# Antibody recognition of an ApeI dehydratase-like protein

The target was an ApeI dehydratase-like domain-containing protein from Pseudomonadota, and the sequence used may represent a single domain. The binding site covered several strands and neighbouring loops, where acidic and basic side chains lay among polar and hydrophobic ones.

Target sequence: MSLPDAQLIEHGDTAVRLRILAEAGLVHFQGHFPGTPILPGVAQVDWAIRFAQQYFSPAGSCERIEALKFNDRVLPGETLELRLDWSADKATLRFAYTADGQAKSSGKVVFNP

Starting antibody Fv: VH: QVQLQESGPGLVKPSETLSLTCTVSGFSVSSASLHWVRQAPGKGLEWLGVIDYNRRTNYNTPFTSRLTISVDTSKNQFSLKLSSVTAADTAVYYCAREKTSALEHWGQGTLVTVSS VL: EIVLTQSPDFQSVTPKEKVTITCRASQSVKKFFHWYQQKPDQSPKLLIKHASSLESGIPSRFSGSGSGTDFTLTINSLEAEDAATYYCQQVYSTISTFGQGTKLEIK

Folding the sequences together gives this model.
Amino acid sequence: MSLPDAQLIEHGDTAVRLRILAEAGLVHFQGHFPGTPILPGVAQVDWAIRFAQQYFSPAGSCERIEALKFNDRVLPGETLELRLDWSADKATLRFAYTADGQAKSSGKVVFNP
Amino acid sequence: QVQLQESGPGLVKPSETLSLTCTVSGFSVSSASLHWVRQAPGKGLEWLGVIDYNRRTNYNTPFTSRLTISVDTSKNQFSLKLSSVTAADTAVYYCAREKTSALEHWGQGTLVTVSS
Amino acid sequence: EIVLTQSPDFQSVTPKEKVTITCRASQSVKKFFHWYQQKPDQSPKLLIKHASSLESGIPSRFSGSGSGTDFTLTINSLEAEDAATYYCQQVYSTISTFGQGTKLEIK
Repeated sequence: MSLPDAQLIEHGDTAVRLRILAEAGLVHFQGHFPGTPILPGVAQVDWAIRFAQQYFSPAGSCERIEALKFNDRVLPGETLELRLDWSADKATLRFAYTADGQAKSSGKVVFNP
Repeated sequence: QVQLQESGPGLVKPSETLSLTCTVSGFSVSSASLHWVRQAPGKGLEWLGVIDYNRRTNYNTPFTSRLTISVDTSKNQFSLKLSSVTAADTAVYYCAREKTSALEHWGQGTLVTVSS
Repeated sequence: EIVLTQSPDFQSVTPKEKVTITCRASQSVKKFFHWYQQKPDQSPKLLIKHASSLESGIPSRFSGSGSGTDFTLTINSLEAEDAATYYCQQVYSTISTFGQGTKLEIK
């Protein structure tokens, strides 16, 4: 699956902020759920990993995901801010999604060295 | 009900600092991205800058040396200071709240005239 | 800086006609793009966000289309109350910009 449209808001050595449009036409809303479209949590994690791979180039693949939290649903038409914080020493990504200042999800991804 | 209201002096002398406050209700400034936009008489909209909910600011290029946007969470307000004003800074000044990247809520605007 | 150029600057229109306003960006803004309406002596009002999403409470005669550099606002059956100035905005850059405006007048 392709990555969503994203705007790079901030790009530092170990931190990236992106603005992501959760367009109603995204395939991720199809069948999840009929009459009540909600962005799947797995899509949120997948996007965070793939953007981190783009910006930080981890040496290994995803080993495990820890501290995964889903605070609120992401609905079609919302604009997300994704913050990625990379620790190269620990091969660890921390991600957090917000929309209009409200927490949506967060977690930690550990990569193989 | 979300509301924004601009306040400040309507007349400012050249070379002085223009200072405006936006008082908001129906939401907290600590969780919002907040913009200033101005409109000179008979002219179009000019974006001045933003302070986001993480307290980061972005200012339009002509204003980077003169503009300060700040937040006072205890008063649920945010402010604009524009230093070294000239007649070219005469405009209606709007505060606005961003939602879904768009300026969804606007104050009614306040006219500031820069004149001796 | 991303420059937005609207066309036309002015248009005098008859009620019930279809009106089209365009906005061209100097570089791609994808769908990080909005339309506003400003009536005389009023604050701007959000009409359409993300190029094509109609804001709640806005009449269905308004529609928007486009992505990238070329955007269109359409009013399918103009009402007298639609006499206003219309502005496009890009939010793709961290420094946002507005178009110069398109003023619609009723004949």

Heavy-chain residues carry the prefix H:, light-chain residues carry L:, and target residues have no prefix. Numbering is sequential along each chain. All structures and binding outcomes here were predicted rather than measured.

## The CDR-H2 and light-chain contacts

The first mutant combined H:R56G with L:K31R. In the starting design, H:R56 formed a salt bridge with E10 and lay against R17, close to the like charges of both R17 and R83. L:K31, in CDR-L1, paired with E23. Together the mutations were predicted to be severely damaging, and no reliable binding arrangement emerged. Glycine removes a side chain and loosens the backbone, while arginine keeps lysine's charge in a different shape; either could have contributed.

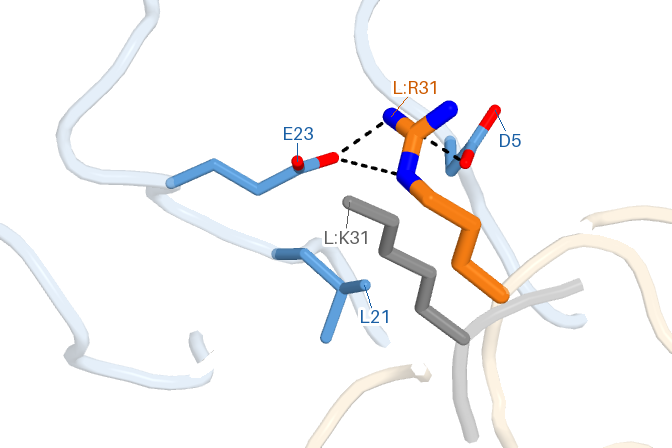
L:K31R is shown with the old side chain in gray, the new one in orange, and target residues D5, L21 and E23 in blue. Dashes in these pictures mark polar contacts in a single prediction; the text counts only contacts that most of the models share.

The starting design remained the running best and next received H:N54K and L:H50V. H:N54 only grazed R17 and E81, whereas L:H50, in CDR-L2, rested on L21 and hydrogen-bonded to T79. This mutant was expected to reduce affinity. Its contacts were uncertain, but valine cannot make that side-chain hydrogen bond, and the lysine may have been repelled by R17.

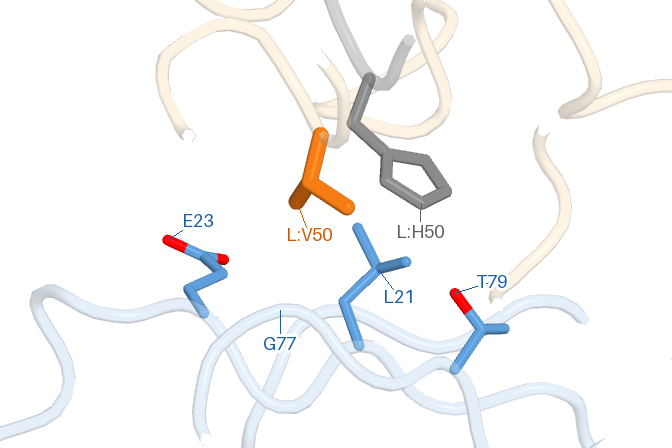
L:H50V is shown with target residues L21, E23, G77 and T79.

## CDR-H3 and the surroundings of R19

H:T100L altered a CDR-H3 threonine that made backbone hydrogen bonds with T79 and D100. The prediction was that it would be very harmful, and the antibody could not be placed with confidence. Backbone bonds depend on close approach, which the larger leucine may have obstructed.

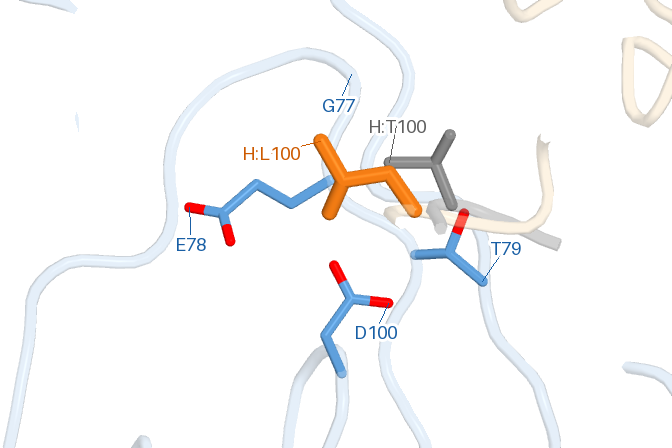
H:T100L is shown with target residues G77, E78, T79 and D100.

L:F32L replaced a CDR-L1 ring that lay against A6, Q7 and R19. It was expected to hurt badly. No dependable complex was obtained, but leucine preserves hydrophobicity, so the missing property was probably the size or flat face of the ring.

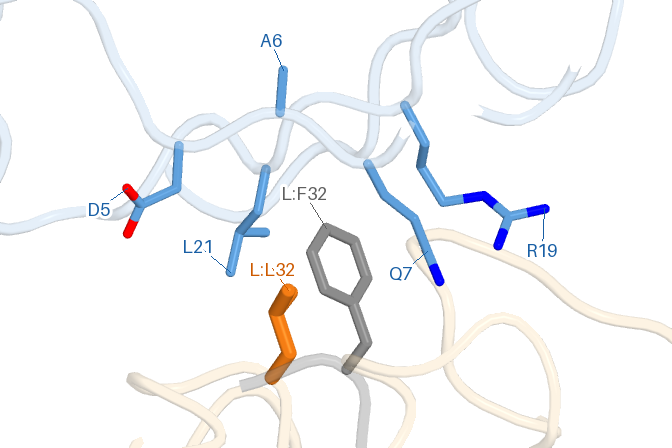
L:F32L is shown with target residues D5, A6, Q7, R19 and L21.

In H:E98Y, the CDR-H3 glutamate that formed a salt bridge with R19 became tyrosine. A large reduction in affinity was expected, with the binding geometry left unresolved. A bulky neutral ring was presumably a poor substitute for a negative charge facing arginine.

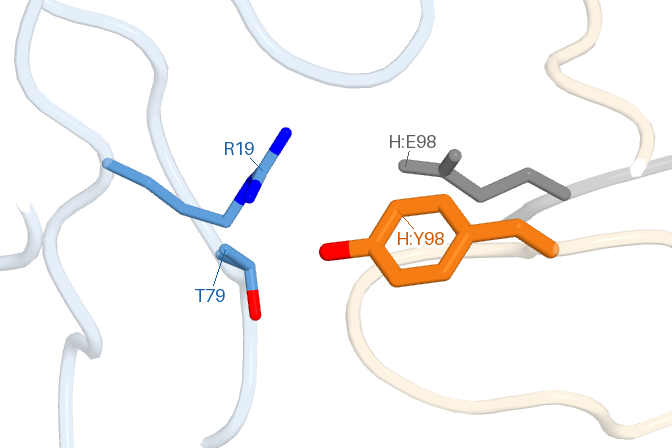
H:E98Y is shown with target residues R19 and T79.

The next mutant carried H:Y53T and H:K99H. H:Y53, in CDR-H2, hydrogen-bonded to E81 and T98 and fitted against E81 and G101, while H:K99 touched D100. The pair was predicted to be highly damaging and gave no trustworthy structure. Threonine lacks tyrosine's reach, and a mostly neutral histidine may suit the acidic D100 less than lysine, but these effects could not be separated.

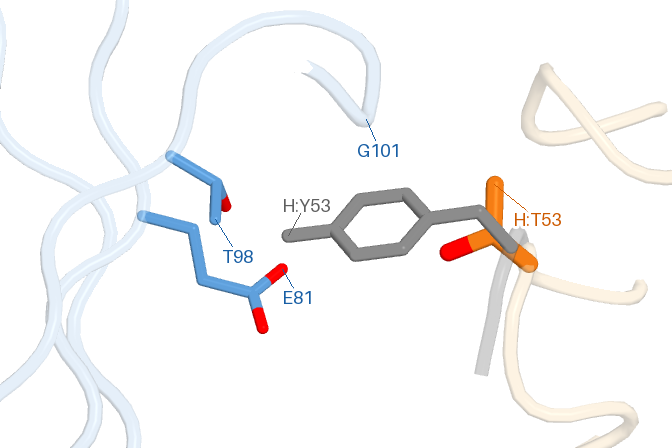
H:Y53T is shown with target residues E81, T98 and G101.

H:E98D exchanged the acidic partner of R19 for an acid one carbon shorter. It was predicted to be harmful, though less so than tyrosine. Its contacts could not be assigned, but the two substitutions together suggested that both charge and reach mattered here.

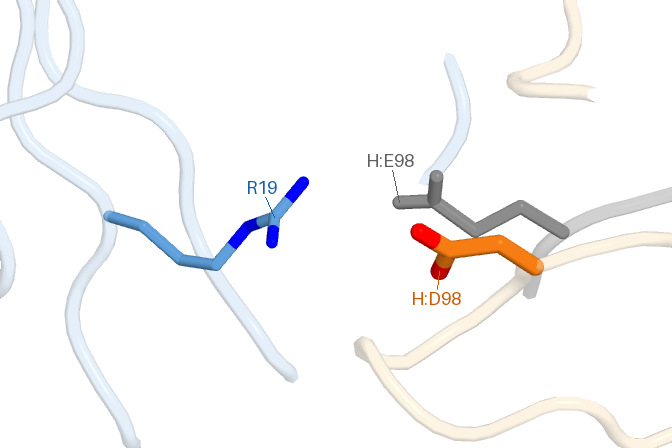
H:E98D is shown with target residue R19.

## The partners of E10 and E23

H:R56K put lysine in place of the arginine that bridged to E10 beside R17 and R83. It was predicted to be tolerated, with no clear gain, and was not carried forward. The lysine stayed near R17 but lost the E10 salt bridge. Elsewhere, L:F32 gained contact with L21, H:S101 lost contact with R19, and L:V91 lost its backbone hydrogen bond with Q7. The bridge to E10 therefore seemed dispensable, at least when a long, positive side chain remained.

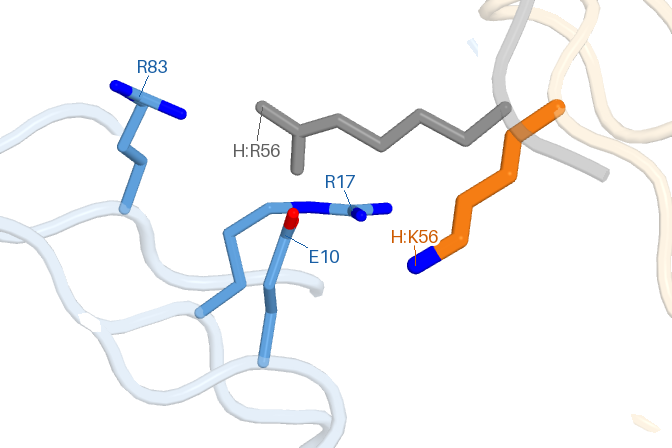
H:R56K is shown with target residues E10, R17 and R83.

L:K31I changed the lysine paired with E23 to isoleucine. This mutation was expected to reduce affinity sharply, and no convincing complex was modelled. A branched hydrocarbon probably left E23 without a charged partner and may have hindered its access to water.

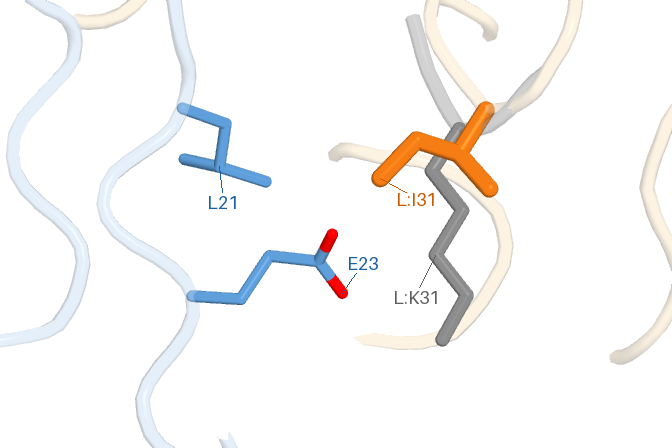
L:K31I is shown with target residues L21 and E23.

H:S31T and H:R56F were then made together. H:S31, in CDR-H1, lightly brushed D100 and G101, and H:R56 contacted E10 and R17. The combination was predicted to be very harmful, leaving the contacts undefined. A hydrophobic ring may have been ill suited to that charged patch, although a cost from threonine could not be excluded.

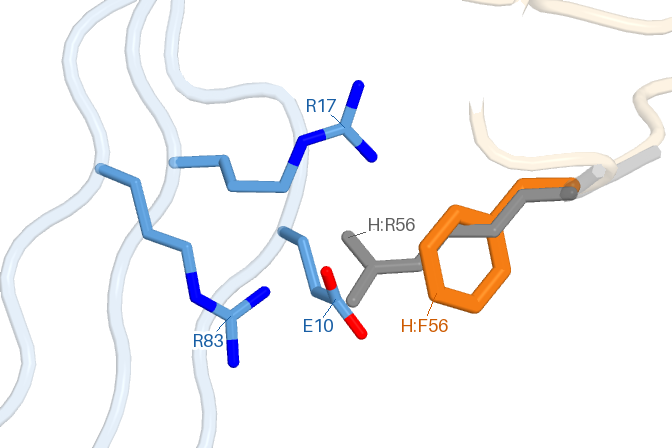
H:R56F is shown with target residues E10, R17 and R83.

## The surfaces around Q7 and R17

Another mutant joined H:E98D, at the partner of R19, with L:Y92F, at a CDR-L3 residue that made a backbone hydrogen bond with Q7. It was expected to hurt greatly, more than H:E98D alone. That comparison suggested a role for the tyrosine hydroxyl, at least in this pairing. The original backbone contact did not explain it, and the mutant gave no reliable structure to inspect.

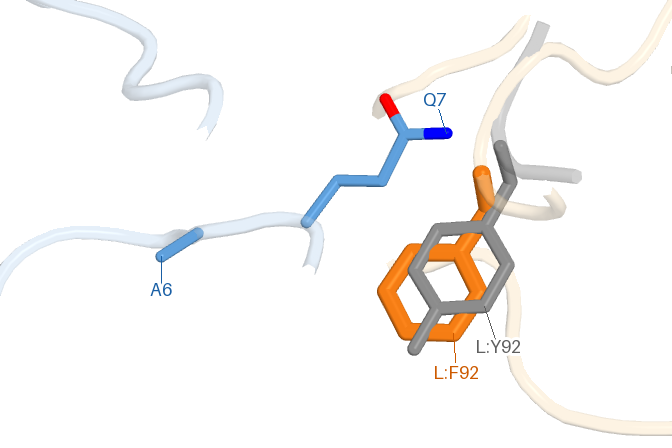
L:Y92F is shown with target residues A6 and Q7.

L:F32Q placed glutamine where the ring met A6, Q7 and R19. Prediction marked it as strongly damaging, with an uncertain binding mode. A flexible polar chain did no better than leucine, which strengthened the case for an aromatic surface at this position.

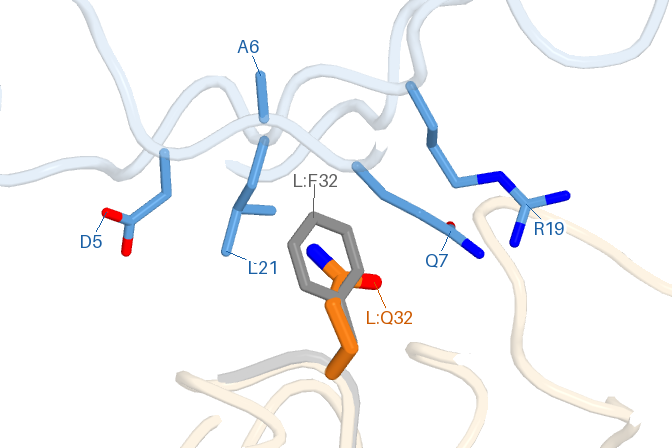
L:F32Q, laid onto the earlier design's pose, is shown with target residues D5, A6, Q7, R19 and L21.

H:R56W introduced tryptophan at the position beside E10, R17 and R83. Affinity was expected to fall steeply, and the new contacts could not be established. Since lysine had been tolerated, this position probably suited a flexible, positive chain better than a large, rigid ring.

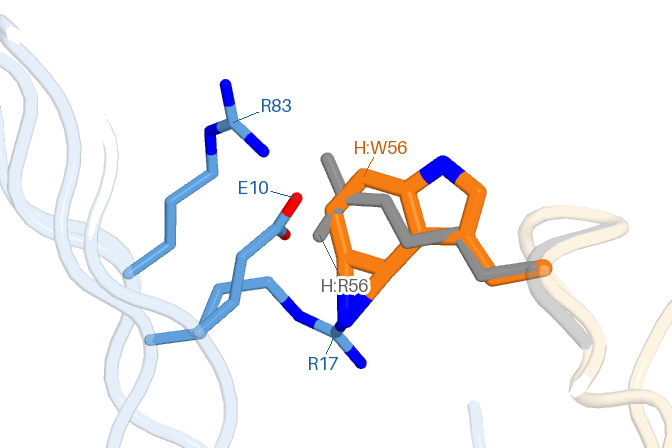
H:R56W is shown with target residues E10, R17 and R83.

L:S93G and L:T94N changed adjacent CDR-L3 residues that both skimmed Q7, with L:T94 also brushing I9. The pair was predicted to be harmless but offered no clear advantage, so the running best stayed unchanged. Both new residues kept the same faint contacts. L:F32 gained contact with L21 and L:Y92 settled against Q7, while L:V91 lost its backbone bond with Q7. The mutated side chains were probably too peripheral to matter much.

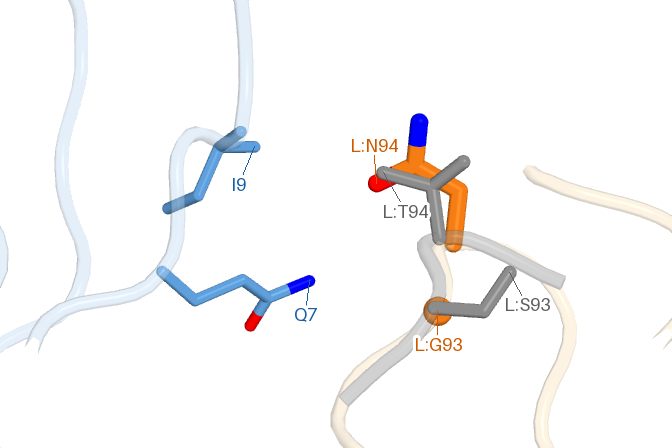
L:T94N and L:S93G are shown with target residues Q7 and I9.

L:F32W substituted tryptophan for the phenylalanine lying against A6, Q7 and R19. It was predicted to be advantageous and became the running best. The tryptophan retained R19 and traded A6 and Q7 for I20, L21 and T79, while the contact between H:S101 and R19 faded. Its broader ring probably covered more nonpolar surface on the strands while keeping the flat face that leucine and glutamine lacked.

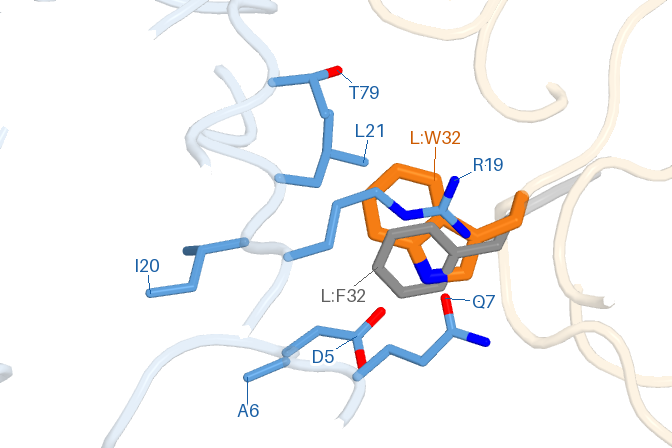
L:F32W is shown with target residues D5, A6, Q7, R19, I20, L21 and T79.

## The heavy-chain loops facing R17 and R19

With L:W32 retained, H:R56G was combined with H:S101I. H:R56 still bridged to E10 near R17, and H:S101 made only marginal contact with R19 and T79. The mutant was expected to hurt severely and yielded no dependable arrangement. Both mutants containing H:R56G had now fared poorly, which cast suspicion on glycine, but it was never tested alone. Isoleucine might also have crowded the area occupied by L:W32.

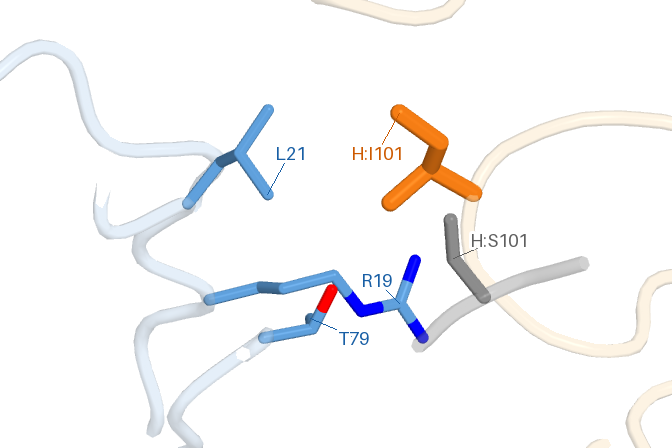
H:S101I is shown with target residues R19, L21 and T79.

H:N54Q and H:E104A were also made on the L:W32 design. H:N54 lay at the edge of contact with R17 and E81, and H:E104, in CDR-H3, had no persistent target contact. The pair was expected to enhance affinity and became the running best. H:Q54 hydrogen-bonded to R17, while H:A104 remained out of steady contact. Glutamine's extra carbon plausibly brought a neutral amide within reach of the arginine, but removing the charge of H:E104 could have helped indirectly, so neither mutation earned sole credit.

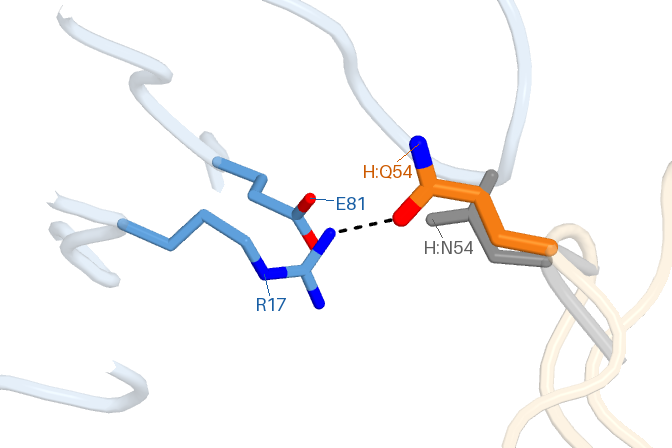
H:N54Q is shown with target residues R17 and E81.

## The interface as a whole

The best design overall carried L:F32W, H:N54Q and H:E104A. Together they were expected to enhance affinity greatly over the start, although confidence in the modelled interface was only moderate.

Final antibody Fv: VH: QVQLQESGPGLVKPSETLSLTCTVSGFSVSSASLHWVRQAPGKGLEWLGVIDYQRRTNYNTPFTSRLTISVDTSKNQFSLKLSSVTAADTAVYYCAREKTSALAHWGQGTLVTVSS VL: EIVLTQSPDFQSVTPKEKVTITCRASQSVKKWFHWYQQKPDQSPKLLIKHASSLESGIPSRFSGSGSGTDFTLTINSLEAEDAATYYCQQVYSTISTFGQGTKLEIK

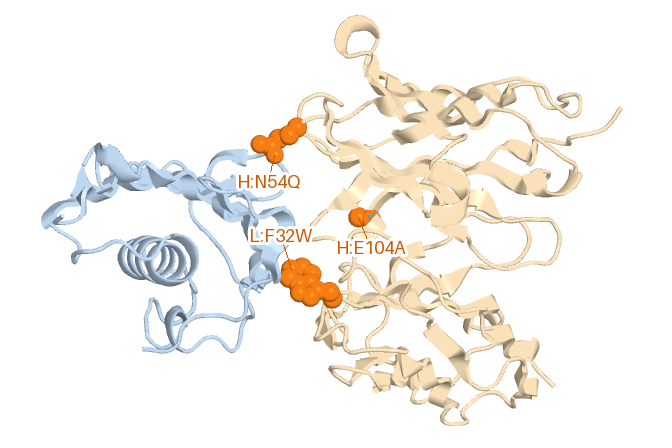
The whole final complex is shown with the target in pale blue, the binder in pale orange, and the side chains that differ from the start as orange spheres.

On the light chain, the predictions favored a broad aromatic ring, L:W32, over R19, I20, L21 and T79. Around it, L:K30 paired with D5, L:H50 rested on L21, and L:V91 and L:Y92 made backbone hydrogen bonds with R19 and Q7, respectively. On the heavy chain, they favored polar side chains with reach: H:Y53 toward E81 and T98, H:Q54 toward R17 (tested only alongside H:A104), and arginine or lysine at H:56. The small H:T100 kept its backbone bond with D100.

The predictions also favored retaining H:E98 and L:K31, whose replacement was costly in the starting design, even though their salt bridges were not among the final model's main contacts. The clearest changes to avoid were a nonaromatic residue at L:32, a bulky ring at H:56, a shorter acid or a neutral ring at H:98, and a branched hydrocarbon at H:100 or L:31.